User: A proline sits in a loop beside a histidine and an arginine at the binding site on this target, a sulfurtransferase from a Gammaproteobacteria bacterium.

The target sequence is MVVSARGPELDADGHLADASEWSPALADAFAADAEIRLTPDHHAVIHAVRAFHTETGLAPPMRPLVRLVRERLGPRLGSSIALMRLFPSHRPNGTPRSVARIAGLPCPEGCR

The starting 76-residue minibinder is PPEESGDEIIKRTKDAVKFVIEQFDENPKAAIDLIEMFLDDIKDIIKNKELSPEQKEILKEIFKLLKKILKEKKKQ

A model of the two together, with the target as the first chain:
């Protein structure tokens, strides 16, 4: 478990340990750490993923993430290429992890 | 948010393809999965976006390249 002396508790992966402590300010802090400036498109994805987590208990890996975003937000955002542009990473499975971290959710299955 | 031009779509697509090829060996199963999703993304773009014939041909060539890469990598 990783604990920040000046902020909410983080888990061993560096994700928010308690999803109920998430806030837009915390999302901005995680995004800044990843050098991502959050736009309305980013916020739409984040809220869709948080709603999905409330419904299922899951942070979605890449294929479920793309499907979720396409179904709820449409094909413009709901594509792998679009999501990788919004949430860039250095690894093939890094985009869903980046989304989950900024959304205050645990690391998705298979995305370490 | 501003509407992307066809040239911006092509650049973004080429960048995504370059990334997955360069990072393939870091996680081959995830890279194959991404390539399959890129094939779907490109089909949707060609079907749904206002593109010139030249822009469509570029995307079709990228699609063919990805299909070839996928076939070769699944043999390994």
């Amino acid at each position: 478990m990783v604990v920040s002396a000046r902020g909410p508790e983080l888990d061993a992966d560096g994700h928010l340990a308690d999803a109920s402590e998430w806030s837009p300010a915390l999302a901005d802090a995680f995004a800044a750490d990843a050098e991502i400036r959050l736009t309305p498109d980013h916020h739409a994805v984040i809220h869709a993923v948080r709603a999905f987590h409330t419904e299922t208990g899951l942070a979605p890996p890449m294929r479920p993430l793309v499907r979720l975003v396409r179904e709820r937000l449409g094909p413009r955002l709901g594509s792998s290429i679009a999501l990788m542009r919004l949430f860039p990473s250095h690894r093939p499975n890094g985009t869903p992890r980046s989304v989950a971290r900024i959304a205050g959710l645990p690391c998705p299955e298979g995305c370490r | 948010p501003p509407e992307e031009s066809g040239d911006e779509i092509i650049k973004r697509t080429k960048d995504a393809v370059k990334f997955v090829i360069e990072q393939f060996d870091e996680n081959p199963k995830a890279a194959i999965d991404l390539i399959e999703m890129f094939l779907d993304d490109i089909k949707d773009i060609i079907k749904n976006k206002e593109l010139s014939p030249e822009q469509k041909e570029i995307l079709k060539e990228i699609f063919k390249l990805l299909k070839k890469i996928l076939k070769e990598k699944k043999k390994q």

How are changes to the binder judged?

Advisor: The structures are predicted, and every verdict on binding is computed from their interfaces rather than measured. Each step is compared with the template, the best design so far.

User: The binder's Glu36 forms a salt bridge with the target's Arg63, while Asp41 hydrogen-bonds to the target's Ser80 and the backbone of Ser80 and Ile81. Are Glu36Trp and Asp41Leu together neutral for binding?

Advisor: No, they are predicted to be very detrimental, and the template stays. No reliable pose emerges. Neither new side chain can replace those polar interactions, a likely cost, though the two changes cannot be separated.

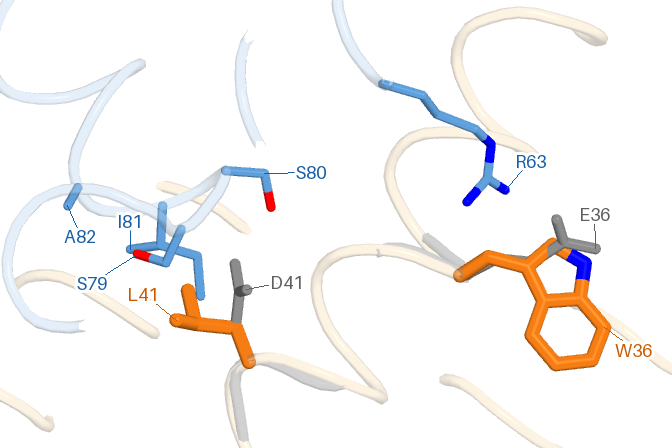
Asp41Leu and Glu36Trp overlaid on the earlier pose near the target's Arg63, Ser80 and Ile81, with old side chains gray, new ones orange and target residues blue. Dashes in these pictures mark polar contacts in a single prediction; the text goes by what most predictions agree on, which may be fewer bonds.

User: Asp15, in the binder's first helix, has no steady target contact. How would Asp15Arg alter engagement?

Advisor: It weakens predicted engagement and is dropped. The pose becomes uncertain, which no lost contact explains.

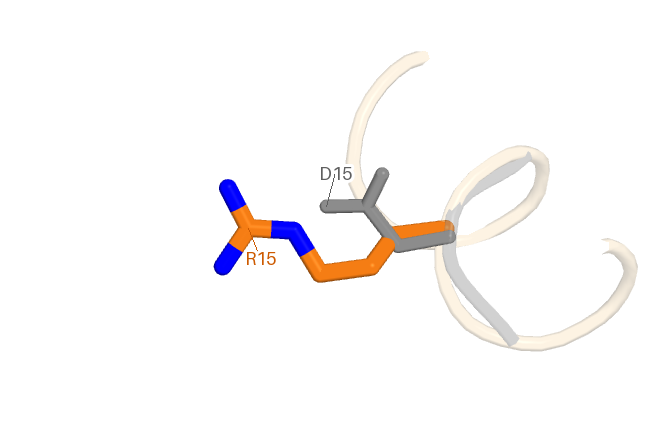
Asp15Arg, with no target residue close enough to draw.

User: Is binding impaired by Asp41Glu with Lys49Val? Asp41 makes those hydrogen bonds from the second helix and lies against the target's Ser79 and Ile81; Lys49, in a loop, has no steady contact.

Advisor: Not at all; predicted binding is greatly enhanced, and this becomes the template. Glu41 keeps the hydrogen bonds and rests against the target's Ser79 and Ser80, while Val49 stays off the interface. The binder's Glu26 gains the target's Pro92 and Met37 gains Val66, though Phe38 loses Ser80.

A carboxylate suits the exposed backbone NH groups at the start of a helix, and glutamate's extra reach may let the binder settle better. Val49 could also contribute.

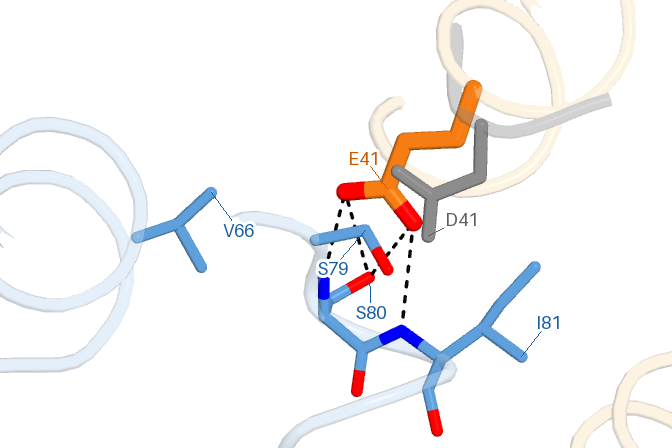
Asp41Glu beside the target's Val66, Ser79, Ser80 and Ile81.

User: The binder's Arg12 lies on the target's Ile81, Ala82 and Arg85, close to that arginine's like charge. Glu26 touches the target's Pro92 and forms a salt bridge with Arg91. Are Arg12Gln and Glu26Asp neutral?

Advisor: No, the pair is computed to be highly detrimental and is discarded. The binder has no dependable placement. Glutamine removes the repulsion but may cover Ile81 less well, and the shorter aspartate may fall short of Arg91.

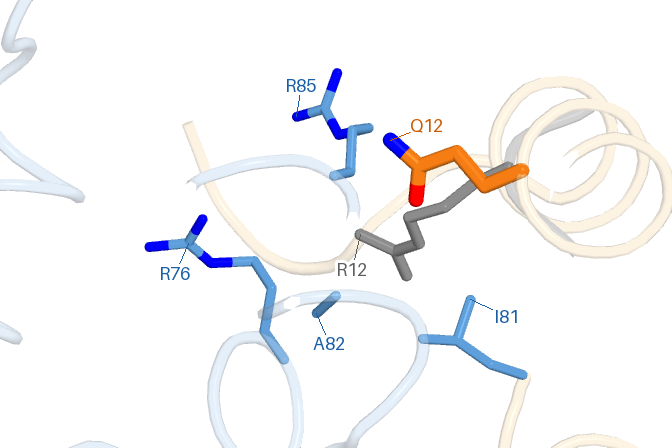
Arg12Gln overlaid on the earlier pose near the target's Ile81, Ala82 and Arg85.

User: How would Glu26Met with Met37His affect engagement? Glu26 has that salt bridge, and the binder's Met37 nestles among the target's Met62, Arg63, Val66 and Ser80.

Advisor: Predicted engagement weakens sharply, so the template holds. The pose is unresolved. Histidine is more polar and less pliable than methionine, probably a poor match for this greasy patch, but the lost charge at 26 could matter too.

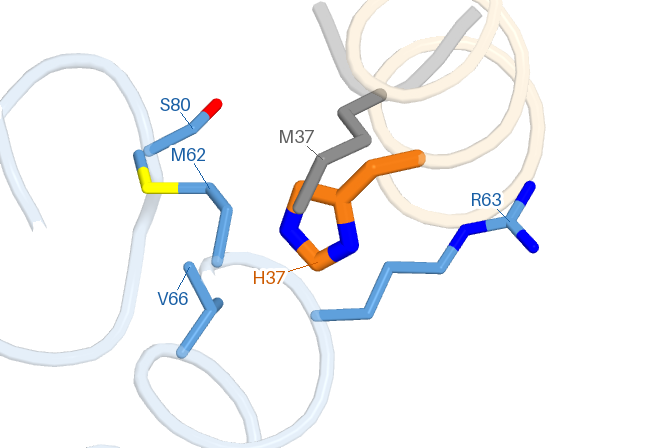
Met37His among the target's Met62, Arg63, Val66 and Ser80.

User: Is binding impaired by Arg12Ser with Glu26Arg? The old residues still meet the target around Ile81 and Arg91, respectively.

Advisor: Yes, severely in the prediction, and neither is kept. Again there is no trustworthy pose. Serine offers little surface to Ile81, and arginine at 26 would face a like charge; either might be responsible.

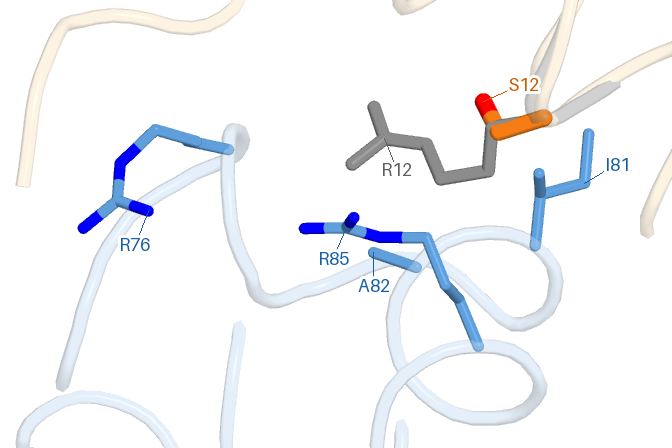
Arg12Ser overlaid on the earlier pose near the target's Ile81, Ala82 and Arg85.

User: The binder's Asp15 still has no steady partner. Is Asp15Arg neutral on the template carrying Glu41 and Val49?

Advisor: No, it is predicted to be strongly detrimental and is set aside. Arg15 makes no steady contact either, so contacts offer no explanation. Added positive charge near the binder's Arg12 and an arginine-rich target is one possibility.

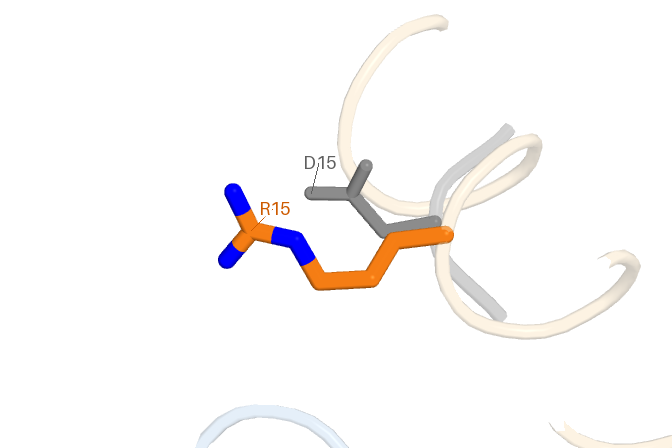
Asp15Arg on the updated template, with no target residue within drawing range.

User: Gln23, in the binder's first helix, rests on the target's Pro92. What does Gln23His do to engagement?

Advisor: It strengthens modelled engagement and joins the template. His23 still rests on Pro92, while the binder's Glu26 loses its contact there. A flat ring may fit against proline better than a flexible amide does.

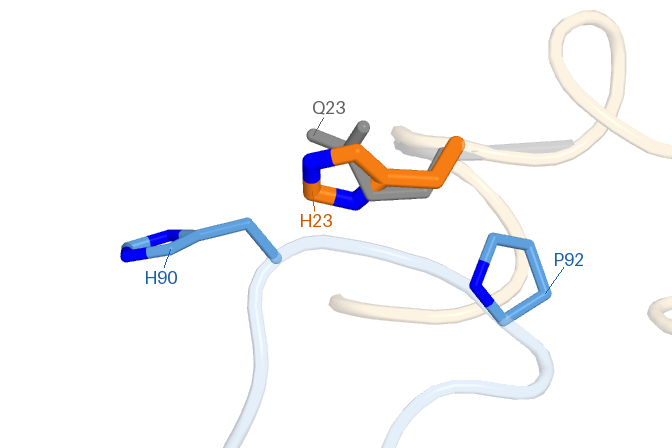
Gln23His near the target's His90 and Pro92.

User: The binder's loop residue Asn27 grazes the target's Pro92, and Phe38 covers the target's Ile81 and Met84. Is binding impaired by Asn27Ser with Phe38Met?

Advisor: Yes, it is predicted to suffer, and the template stands. The binder's Ser27 and Ala31 now meet Pro92, but Met38 reaches only Ile81, and the binder's Thr13 loses that isoleucine. The broad phenyl ring probably spans the two hydrophobic residues better, although its change is not isolated.

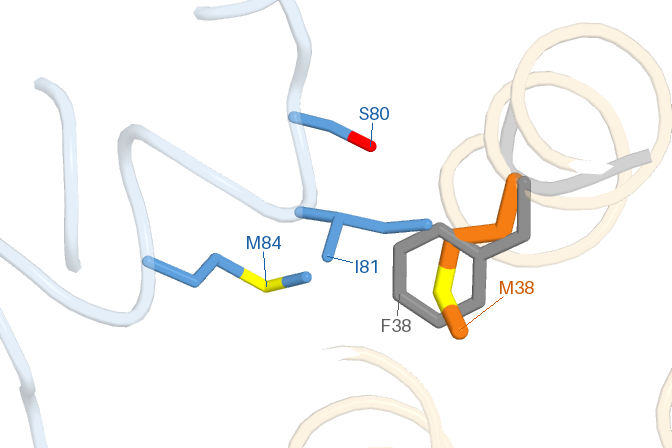
Phe38Met beside the target's Ser80, Ile81 and Met84.

User: Are Asp33Asn and Glu41Leu neutral? The binder's Asp33 pairs with the target's Arg63, and Glu41 hydrogen-bonds at the target's Ser80 and Ile81.

Advisor: No, the computed effect is very detrimental, and both are rejected. No convincing pose remains. Asparagine lacks the charge for a salt bridge and leucine's side chain cannot accept hydrogen bonds, so two polar anchors are probably compromised together.

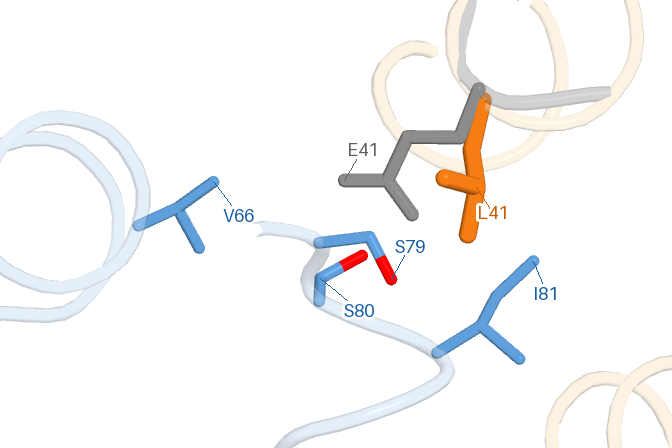
Glu41Leu overlaid on the earlier pose near the target's Ser79, Ser80 and Ile81.

User: Leu34, in the binder's second helix, touches the target's Met62, Met84 and Pro92. How would Leu34Ser affect engagement?

Advisor: It greatly weakens predicted engagement, so leucine stays. Ser34 only brushes Pro92 and misses both methionines. A small polar side chain presumably leaves this hydrophobic hollow unfilled.

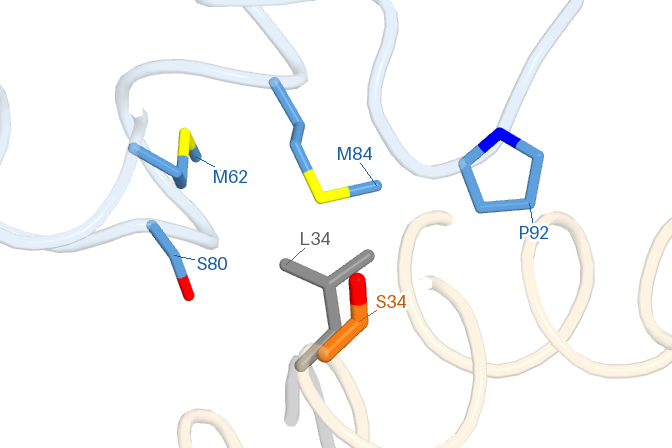
Leu34Ser amid the target's Met62, Met84 and Pro92.

User: Is binding impaired by Leu34Met, replacing the same leucine between those three target residues?

Advisor: Yes, the model has it badly impaired, and leucine is retained. Met34 keeps the target's Met84 and Pro92 but loses Met62. Hydrophobicity alone seems insufficient; leucine's branched tip may be what reaches all three.

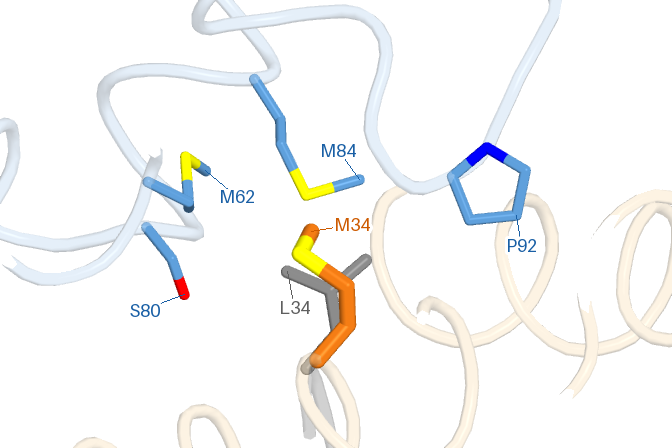
Leu34Met amid the target's Met62, Met84 and Pro92.

User: Is Leu34Ile with Glu41Phe neutral? Leu34 holds those three contacts, and Glu41 its hydrogen bonds at the target's Ser80 and Ile81.

Advisor: No, it is expected to be highly detrimental, and the template is unchanged. The placement is too uncertain to read contacts. Isoleucine branches nearer the backbone and may fit differently, while phenylalanine cannot replace the carboxylate's bonds. Their shares are unknown.

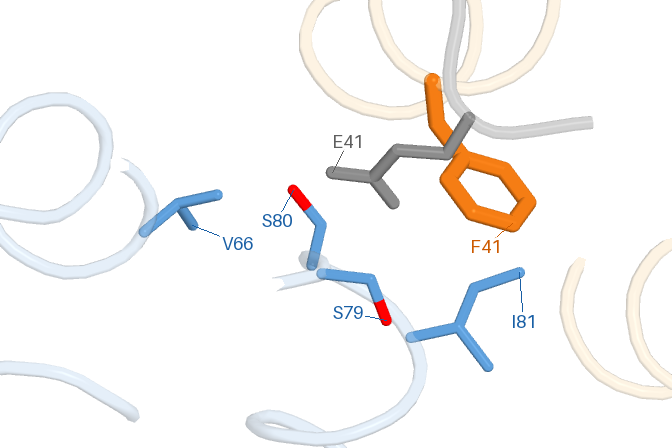
Glu41Phe near the target's Val66, Ser79, Ser80 and Ile81.

User: The binder's Phe19, in the first helix, lies against the target's Met84 and the loop of Ser89, His90, Arg91 and Pro92. How would Phe19Tyr alter engagement?

Advisor: Predicted engagement falls steeply, so phenylalanine remains. Tyr19 gains hydrogen bonds to the backbone of Ser89, His90 and Arg91, but stops packing against Arg91 and Pro92. Accommodating the hydroxyl may shift the ring off the proline, costing more than the new bonds return.

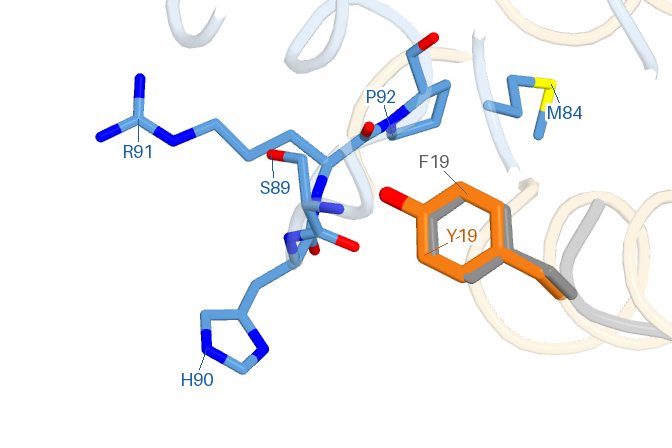
Phe19Tyr beside the target's Met84 and the loop from Ser89 to Pro92.

User: Is binding impaired by Arg12Ile with Asp15Arg? The binder's Arg12 touches the target's Ile81, Ala82 and Arg85, while Asp15 has no steady contact.

Advisor: Not at all; it is predicted to be enhanced, and both enter the template. Ile12 sits on Ile81 and Arg85, Arg15 has no steady partner, and the binder's Glu4 gains a salt bridge with the target's Arg76.

Isoleucine plausibly supplies hydrophobic contact without a positive charge beside Arg85. Losing Arg12 may also make Arg15 tolerable after its poor showings alone, but Ile12 is never tested by itself.

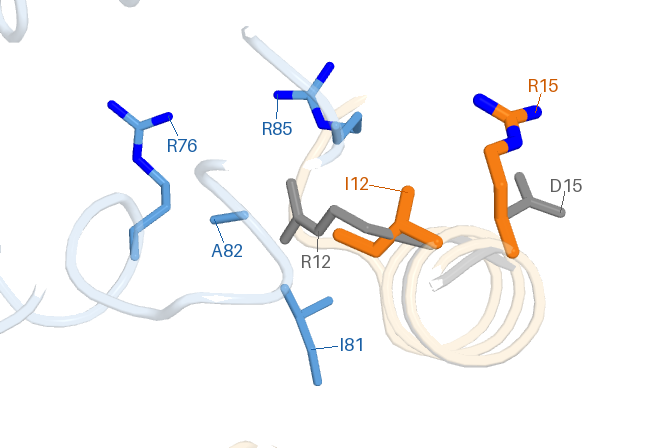
Arg12Ile and Asp15Arg with the target's Arg76, Ile81, Ala82 and Arg85.

User: The binder's Ala30 touches the target's Pro92, while Lys64, in the third helix, has no steady contact. Are Ala30Gln and Lys64Glu neutral?

Advisor: No, they are detrimental in the prediction and are left out. Gln30 touches Pro92 and adds the target's Asn93, but the binder's Asn27 loses Pro92. The larger side chain may crowd the loop, or Glu64, still off the interface, may act indirectly.

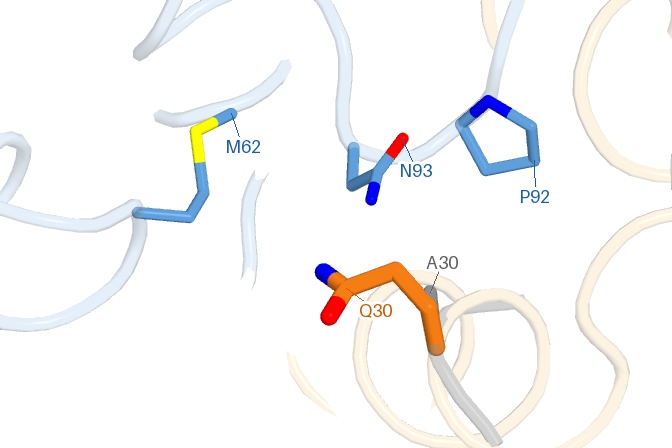
Ala30Gln near the target's Met62, Pro92 and Asn93.

User: How would Thr13Ala with Glu26Ala affect engagement? The binder's Thr13 rests on the target's Ile81, and Glu26 now only skims the target's His90, Arg91 and Pro92.

Advisor: Computed engagement is much weaker, and the template is kept. Ala13 scarcely reaches Ile81, and Ala26 grazes Arg91 and Pro92. The binder's His23 gains His90 and Ala31 gains Pro92, but its Asp44 loses a salt bridge with the target's Arg70. Thinner packing on Ile81 and one fewer negative charge could both contribute.

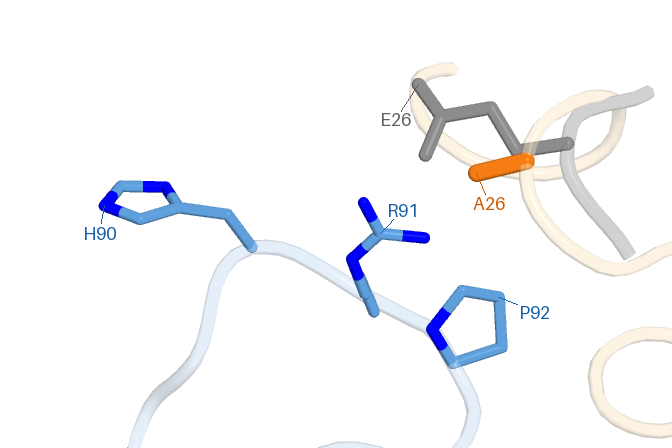
Glu26Ala near the target's His90, Arg91 and Pro92.

User: Which design comes out best overall?

Advisor: The one carrying Arg12Ile, Asp15Arg, Gln23His, Asp41Glu and Lys49Val. It has a confidently modelled interface and is predicted to bind far better than the start.

Its sequence is PPEESGDEIIKITKRAVKFVIEHFDENPKAAIDLIEMFLDEIKDIIKNVELSPEQKEILKEIFKLLKKILKEKKKQ

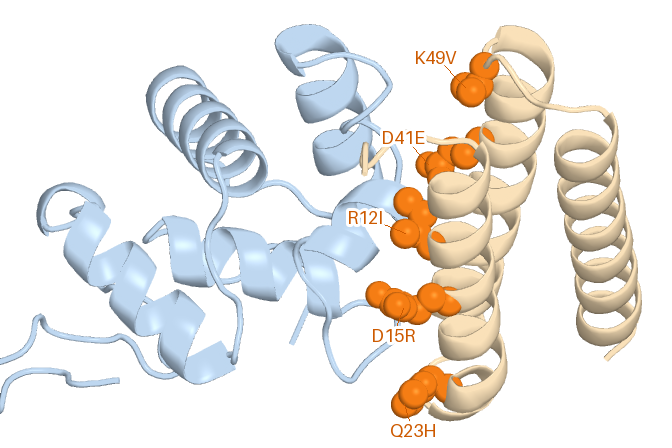
The final complex, with the target pale blue, the binder pale orange and side chains that differ from the start as orange spheres.

User: What does this target want from a binder?

Advisor: The predictions favor closely fitted hydrophobic side chains over the target's Met62, Ile81, Met84 and Pro92. Single changes support the binder's Leu34 and Phe19 most clearly, along with histidine at 23 against the proline. Paired changes suggest, less firmly, Met37 beside Met62, a small Ala30 by the loop, and Ile12, Thr13 and Phe38 around Ile81.

Around that core, they favor acidic binder residues: Glu41 at the backbone of the target's Ser80 and Ile81, Asp33 and Glu36 at Arg63, Asp44 at Arg70, and Glu4 at Arg76. Every variant replacing the acid at 26 or 41 with a non-acidic residue fares much worse, though always alongside another change.

They argue against shrinking or reshaping Leu34, adding a hydroxyl to Phe19, putting hydrophobic residues at 41, and placing arginine at 15 while Arg12 remains.